The target is an archaeal ArnR1-like winged helix-turn-helix domain-containing protein.

Target sequence: MSNQVFYLPEEAKSALILLSQMSRGERLKNIVKRLERSHRPWTCGKAEMTPEETIEWLVDRGLATMTKAGWVEITTEGRKLVQKIWIEVHKQKTT

Starting minibinder: SLEAERRIFEAASKEMSAFVDKALEDLKSGEIPVSPEGLDQIAKGMREILKEVGEELVKQGFSRELVKDVLDEVYPRYMLKLFQ

Structure prediction before any mutation:
Amino acid sequence: MSNQVFYLPEEAKSALILLSQMSRGERLKNIVKRLERSHRPWTCGKAEMTPEETIEWLVDRGLATMTKAGWVEITTEGRKLVQKIWIEVHKQKTT
Amino acid sequence: SLEAERRIFEAASKEMSAFVDKALEDLKSGEIPVSPEGLDQIAKGMREILKEVGEELVKQGFSRELVKDVLDEVYPRYMLKLFQ
Repeated sequence: MSNQVFYLPEEAKSALILLSQMSRGERLKNIVKRLERSHRPWTCGKAEMTPEETIEWLVDRGLATMTKAGWVEITTEGRKLVQKIWIEVHKQKTT
Repeated sequence: SLEAERRIFEAASKEMSAFVDKALEDLKSGEIPVSPEGLDQIAKGMREILKEVGEELVKQGFSRELVKDVLDEVYPRYMLKLFQ
């Protein structure tokens, strides 16, 4: 049975969850460093996008914003998507 | 020092692991709702646990700055487990 209506690449899911845990924006270079050091799929060598490409992917879809100075922040739409992912994860476990 | 960082990480991870395991059980039993409010409830509890652990570690003599740095790495690690 095929999955889901709301597919995200694994890279995008990891990055969006990280951004959702920040109370304010953060420098792109710091986000990239944390993703590469501590987050799948970068830590296991399975990533198809770099962290930079992943942040651009999120910005292109309105899930994050980035200033010219490289400040990245999750959007309201991005936060809602994180909540939806979490709910779907746990509803699947109860059925 | 490296040893101090490890001890802080281990102490915080032990408390956080226990909290997250209980939270996952409560989600299955329905004691915590599967909703945005339920996620917020868990996140608040995680922050309270780390605040308490951090205050105890500082009381034991660890640097406040070092404790904060290590705990800032622990929180997202366990938050991500809630999505698995």

Every structure and every effect on binding described here is a computed prediction, not a measurement.

Problem: Binder Leu80, in helix 3, rests against target Ile17 and His39. How is predicted binding affected by mutating leucine 80 to threonine?

Solution: It isn't, really, and the starting design remains our template. Threonine only grazes His39, suggesting that leucine's fuller packing is dispensable here.

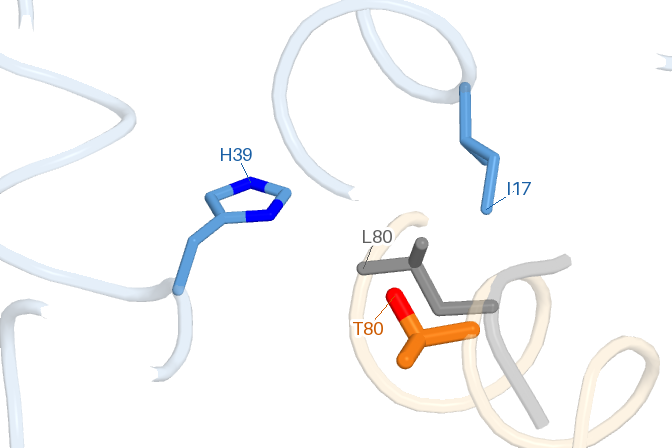
Leucine 80 (gray) to threonine (orange), with target Ile17 and His39 (blue). In every panel, a dashed line is a polar contact in that particular model; only those that persist from model to model count as bonds in the text.

Problem: The backbone of binder Leu82, in helix 3, hydrogen-bonds to target Trp86 and His90. Is modelled binding weaker or stronger with leucine 82 to tyrosine?

Solution: Much weaker, so leucine stays. No reliable bound arrangement emerges; perhaps the ring is too bulky.

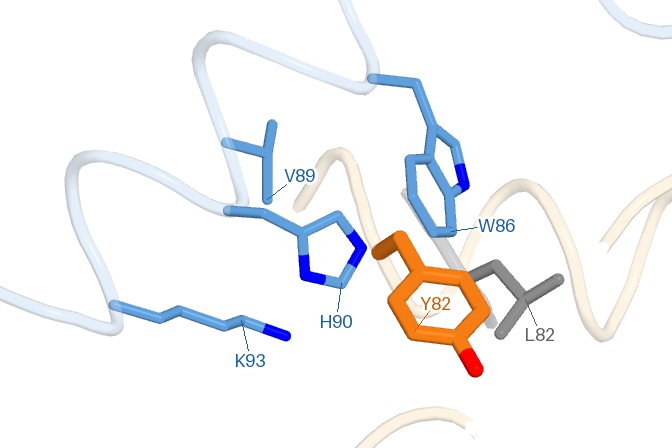
Leucine 82 to tyrosine, near target Trp86 and His90.

Problem: Binder Glu10, in helix 1, has no lasting target contact, Tyr75 in helix 3 touches and hydrogen-bonds to target Gln21, and Leu82 makes its two backbone bonds. Do glutamate 10 to lysine, tyrosine 75 to phenylalanine and leucine 82 to methionine together reduce affinity?

Solution: No, predicted affinity increases, and this becomes the template. Lys10 finds no steady partner, Phe75 meets target Gln21 without the hydrogen bond, and Met82 keeps only the bond to His90. These contacts don't explain the gain, and no single mutation can claim it.

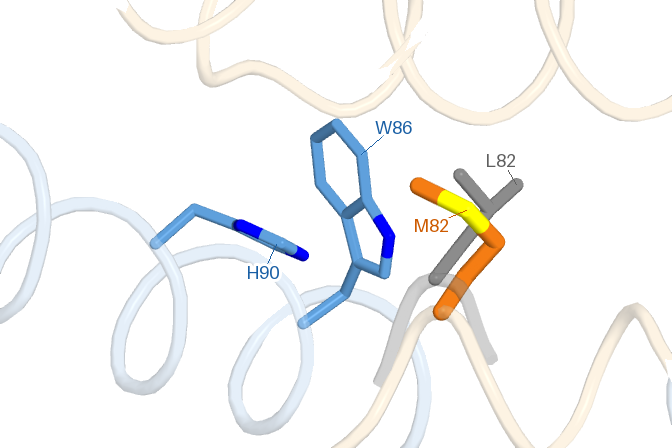
Leucine 82 to methionine, with target Trp86 and His90.

Problem: Binder Asp72, in helix 3, brushes target Arg34. What is the net effect of aspartate 72 to phenylalanine?

Solution: A large predicted loss in binding, so the template stands. The binder cannot be placed confidently, leaving the cause unclear.

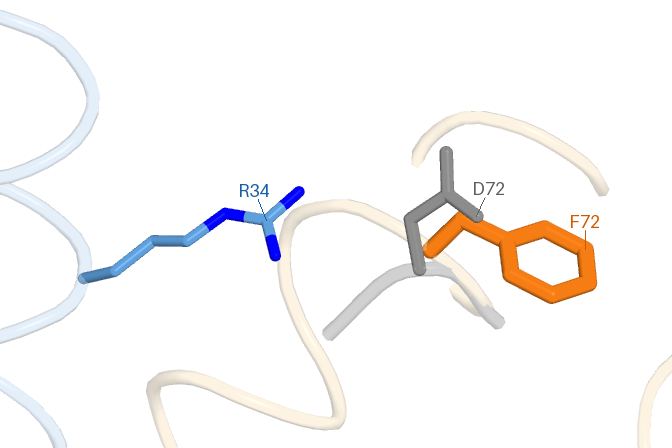
Aspartate 72 to phenylalanine, overlaid on the template's pose beside target Arg34.

Problem: Binder loop residue Ser35 grazes target Trp86 and Ile87, and Asp72 brushes target Arg34. Binder Phe83, ending helix 3, nestles among target Ile17, Val82, Ile85 and Trp86. Would binding be better or worse after serine 35 to methionine, aspartate 72 to glutamine and phenylalanine 83 to tyrosine?

Solution: Far worse, by prediction, and none is kept. With three mutations and no dependable structure, this step cannot assign blame.

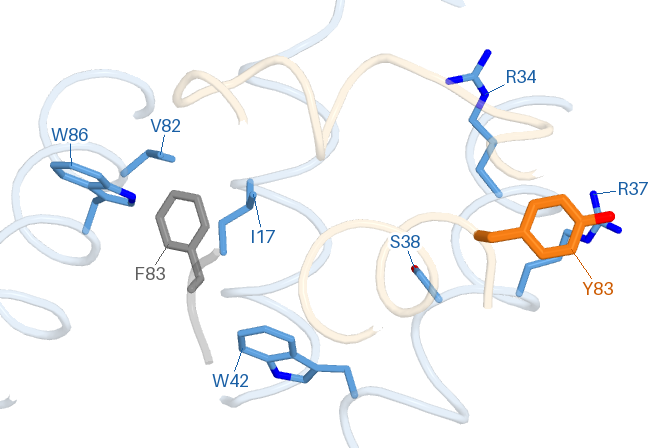
Phenylalanine 83 to tyrosine, overlaid on the template's pose near target Ile17, Val82 and Trp86.

Problem: Take binder Phe83 alone, among those four nonpolar neighbours. How is computed binding affected by phenylalanine 83 to tyrosine?

Solution: Very negatively, so phenylalanine stays. Tyrosine loses target Ile85 while keeping the other three. Its hydroxyl probably suits this greasy pocket poorly, which could suffice to explain the previous step.

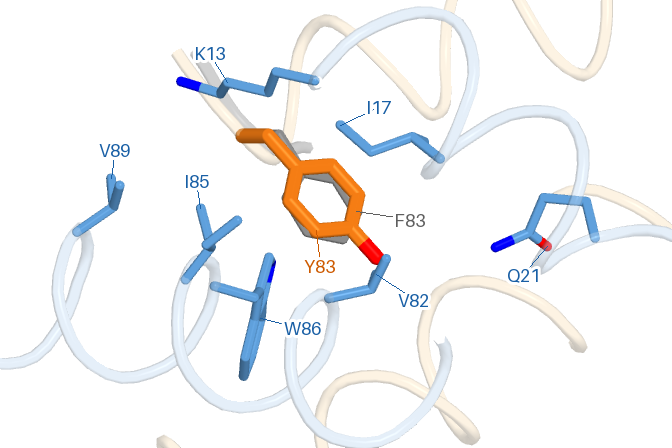
Phenylalanine 83 to tyrosine, among target Ile17, Val82, Ile85 and Trp86.

Problem: Binder Leu27 in helix 1 and Ile42 in helix 2 lean on target Trp86, with Leu27 also reaching His90. The backbone of the binder's terminal Gln84 hydrogen-bonds to target Lys93. Weaker or stronger: leucine 27 to alanine, isoleucine 42 to tryptophan and glutamine 84 to tryptophan?

Solution: Much weaker in the prediction, and all are dropped. No trustworthy pose emerges. Disturbed packing around target Trp86 is plausible, but the effects cannot be separated.

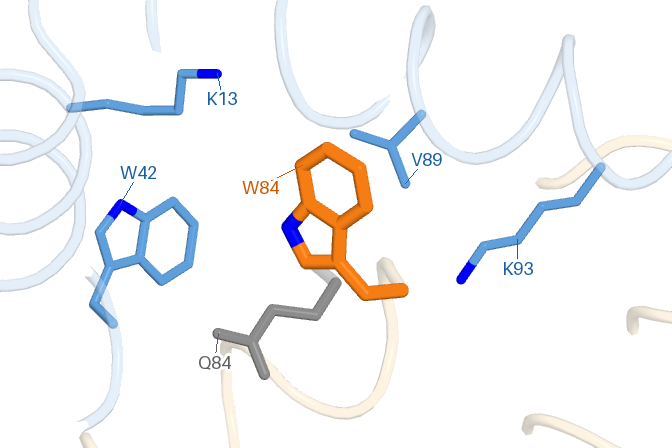
Glutamine 84 to tryptophan, overlaid on the template's pose near target Val89 and Lys93.

Problem: Binder Ser35 lightly touches target Trp86 and Ile87. Does serine 35 to aspartate reduce affinity?

Solution: Yes, predicted affinity decreases, and serine stays. Asp35 makes a backbone hydrogen bond to target Trp86, and binder Met82 now rests on that tryptophan, but binder Pro36 loses target Ile87. A charge beside nonpolar residues may cost more than the new contacts repay.

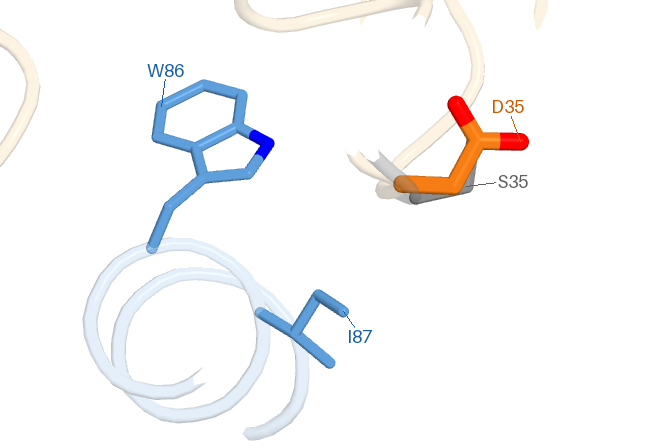
Serine 35 to aspartate, beside target Trp86 and Ile87.

Problem: Binder Phe83 sits against target Ile17, Val82, Ile85 and Trp86. What is the net effect of phenylalanine 83 to tryptophan?

Solution: A large loss in modelled binding, so the template is unchanged. All four contacts persist and don't explain the loss; the larger ring may fit awkwardly.

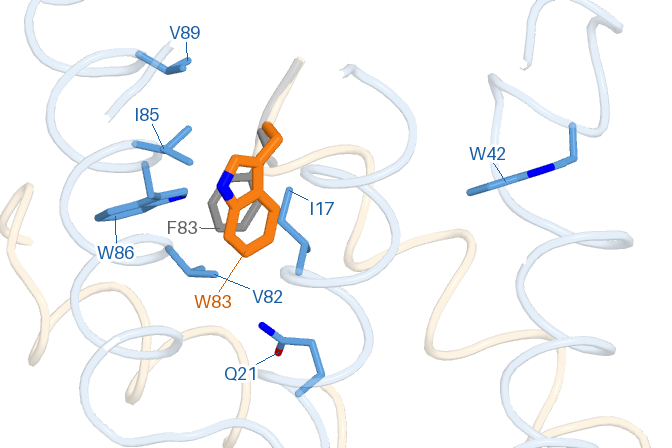
Phenylalanine 83 to tryptophan, among target Ile17, Val82, Ile85 and Trp86.

Problem: Binder Leu39, in helix 2, presses against target Trp86. Would binding be better or worse after leucine 39 to methionine?

Solution: Worse, as computed, and leucine stays. Methionine keeps Trp86 and adds target Gln83, but its flexible chain may be costlier to hold still.

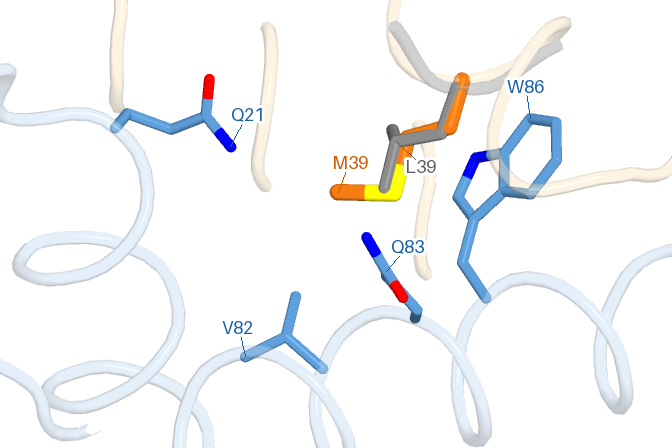
Leucine 39 to methionine, near target Gln83 and Trp86.

Problem: Binder Glu73, in helix 3, forms a salt bridge with target Arg37. How is predicted binding affected by glutamate 73 to isoleucine?

Solution: Hardly at all, so we keep the template. Isoleucine lies against target Arg37 and Ser38, binder Lys68 approaches the like-charged target Arg34, and binder Leu80 loses target Ile17. The new packing may offset these costs and the missing bridge.

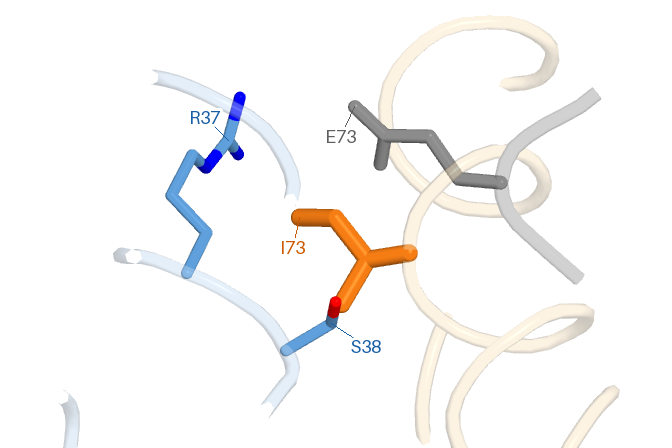
Glutamate 73 to isoleucine, with target Arg37 and Ser38.

Problem: Return to binder Phe83 and its four nonpolar target partners. Weaker or stronger: the binder with phenylalanine 83 to isoleucine?

Solution: Far weaker, the prediction says, and phenylalanine remains. The binder's placement becomes uncertain. A shorter, branched side chain probably cannot fill the ring's space.

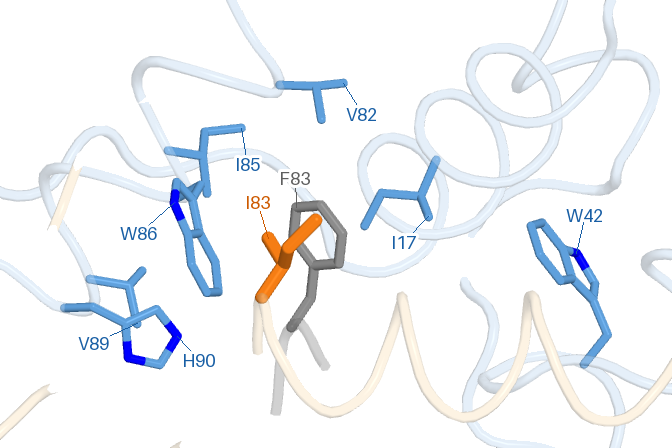
Phenylalanine 83 to isoleucine, with target Ile17, Val82, Ile85 and Trp86.

Problem: Binder Met79, in helix 3, lies against target Gln21. Does methionine 79 to isoleucine reduce affinity?

Solution: No, computed affinity increases, giving a new template. Ile79 keeps that contact. Binder Ser35 gains a backbone hydrogen bond to target Trp86, binder Pro76 and Met82 settle against target Ser38 and Trp86 respectively, and binder Pro36 loses target Ile87. The stiffer side chain may seat the binder better.

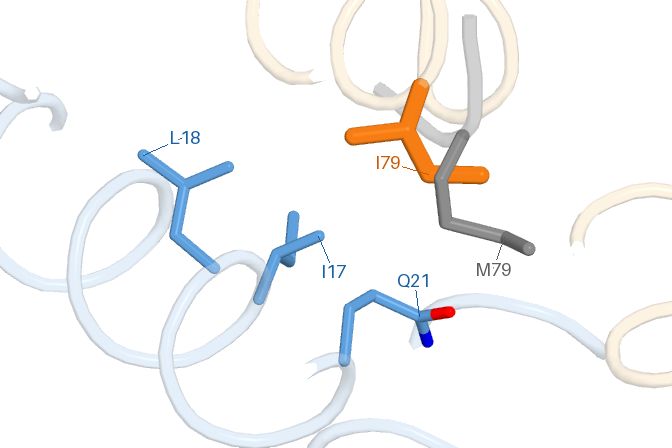
Methionine 79 to isoleucine, near target Ile17, Leu18 and Gln21.

Problem: Binder Lys28, in helix 1, skims target Lys93 and Thr94. What is the net effect of lysine 28 to tyrosine?

Solution: No net effect on binding is predicted, and lysine stays. Tyrosine rests on target Lys93, but this seemingly peripheral contact adds little.

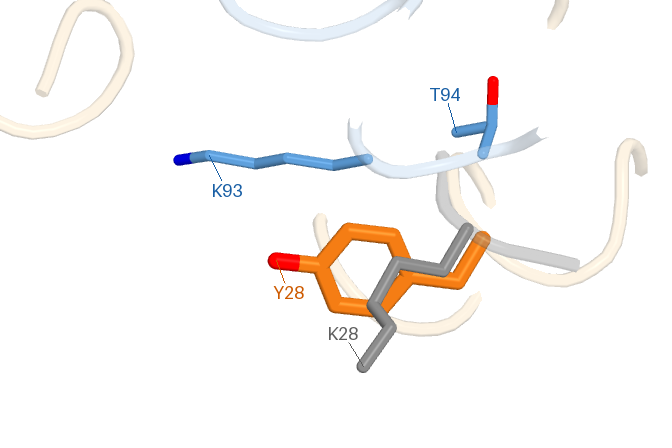
Lysine 28 to tyrosine, beside target Lys93 and Thr94.

Problem: Binder Phe75 and Ile79 both touch target Gln21, while Tyr78, in the same binder helix, has no steady target partner. Would binding be better or worse after phenylalanine 75 to tyrosine, tyrosine 78 to glycine and isoleucine 79 to methionine?

Solution: Far worse in the model, so the template holds. Tyr75 regains its hydrogen bond to Gln21, Met79 still touches that residue, and Gly78 has no partner. Binder Pro36 recovers target Ile87, and the backbone bond to target Trp86 passes from Ser35 to Met82. Binder Glu73 and Pro76 lose packing against target Arg37 and Ser38. Glycine may destabilize the helix, though this step doesn't isolate it.

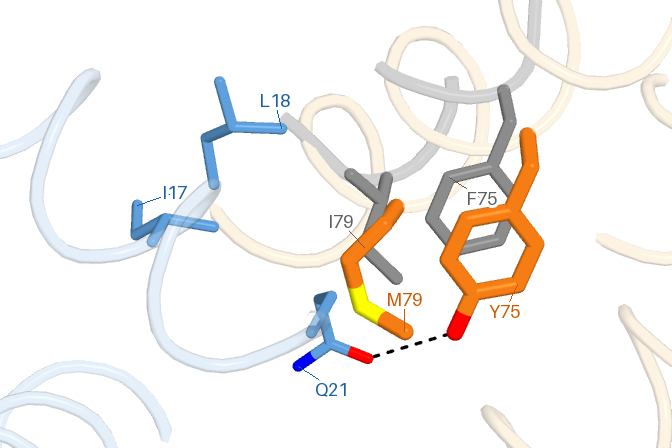
Isoleucine 79 to methionine and phenylalanine 75 to tyrosine, near target Ile17, Leu18 and Gln21.

Problem: Binder Leu80 now contacts target Ser14, Ile17, Leu18 and His39. How is modelled binding affected by leucine 80 to tryptophan?

Solution: Negatively, so leucine stays. Tryptophan keeps target Ser14 and Ile17 and reaches Lys13, but leaves Leu18 and His39, probably because it is too large for the site.

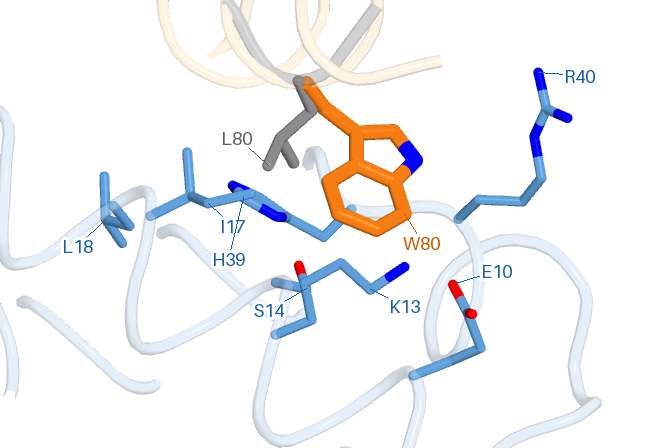
Leucine 80 to tryptophan, among target Lys13, Ser14, Ile17, Leu18 and His39.

Problem: Binder Pro76, in helix 3, sits against target Leu18 and Ser38. Weaker or stronger: the binder with proline 76 to aspartate?

Solution: Stronger, by prediction, and it becomes the template. Aspartate keeps both contacts and forms a salt bridge with target Arg34. Binder Glu5 and Asp69 gain bridges to target Arg37 and Lys33 respectively, and binder Arg47 hydrogen-bonds to target Gln21. The acid likely complements this basic patch, and removing proline may also steady the helix.

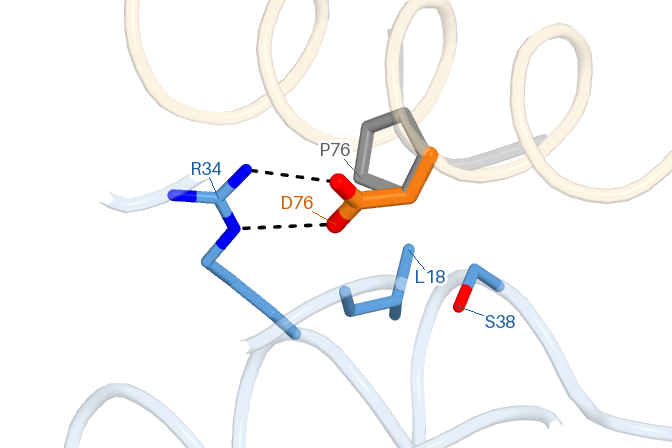
Proline 76 to aspartate, with target Leu18, Arg34 and Ser38.

Problem: Binder Asp72 now rests against target Arg34. Does aspartate 72 to histidine reduce affinity?

Solution: No, predicted affinity seems steady, and aspartate stays. Histidine makes the same contact, suggesting that this template needs no negative charge here.

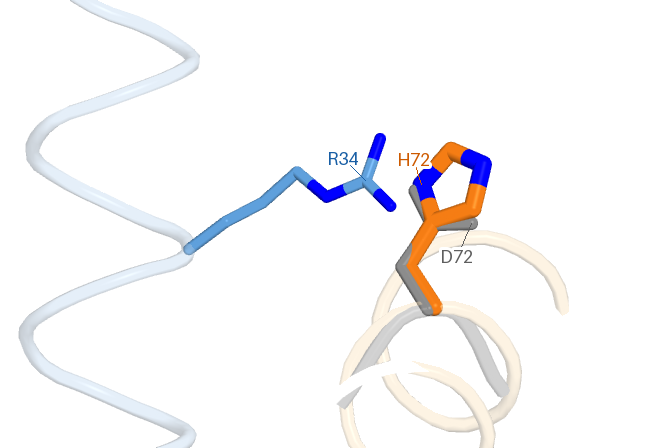
Aspartate 72 to histidine, beside target Arg34.

The best design carries glutamate 10 to lysine, tyrosine 75 to phenylalanine, proline 76 to aspartate, methionine 79 to isoleucine and leucine 82 to methionine. It is predicted to bind far better than the start, with a confidently modelled interface.

Final sequence: SLEAERRIFKAASKEMSAFVDKALEDLKSGEIPVSPEGLDQIAKGMREILKEVGEELVKQGFSRELVKDVLDEVFDRYILKMFQ

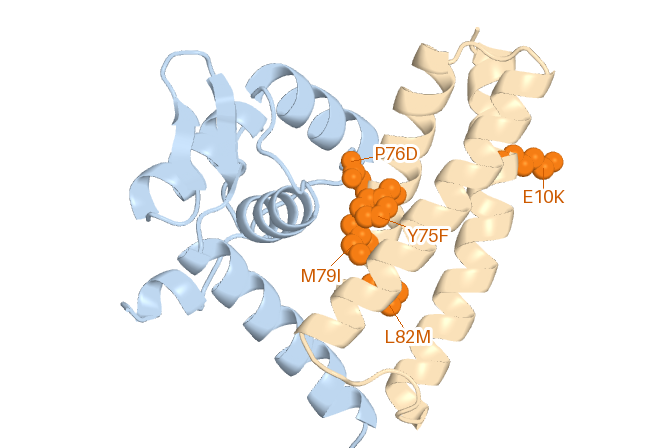
The final complex, with the target pale blue, the binder pale orange and the mutated side chains as orange spheres.

What does this target want? The predictions favor phenylalanine at binder position 83, against target Ile17, Val82, Ile85 and Trp86; tyrosine, tryptophan and isoleucine all fare far worse. Binder Leu27, Leu39, Ile42 and Met82 surround target Trp86 with nonpolar side chains. Along helix 3, the predictions favor isoleucine at 79 against target Gln21, alongside Phe75, and aspartate at 76 facing target Arg34, with other binder acids meeting target Lys33 and Arg37.

Binder positions 28, 72, 73 and 80 tolerate some change. The predictions disfavor phenylalanine at 72, tryptophan at 80, tyrosine at 82, aspartate at 35, methionine at 39 and possibly glycine within helix 3.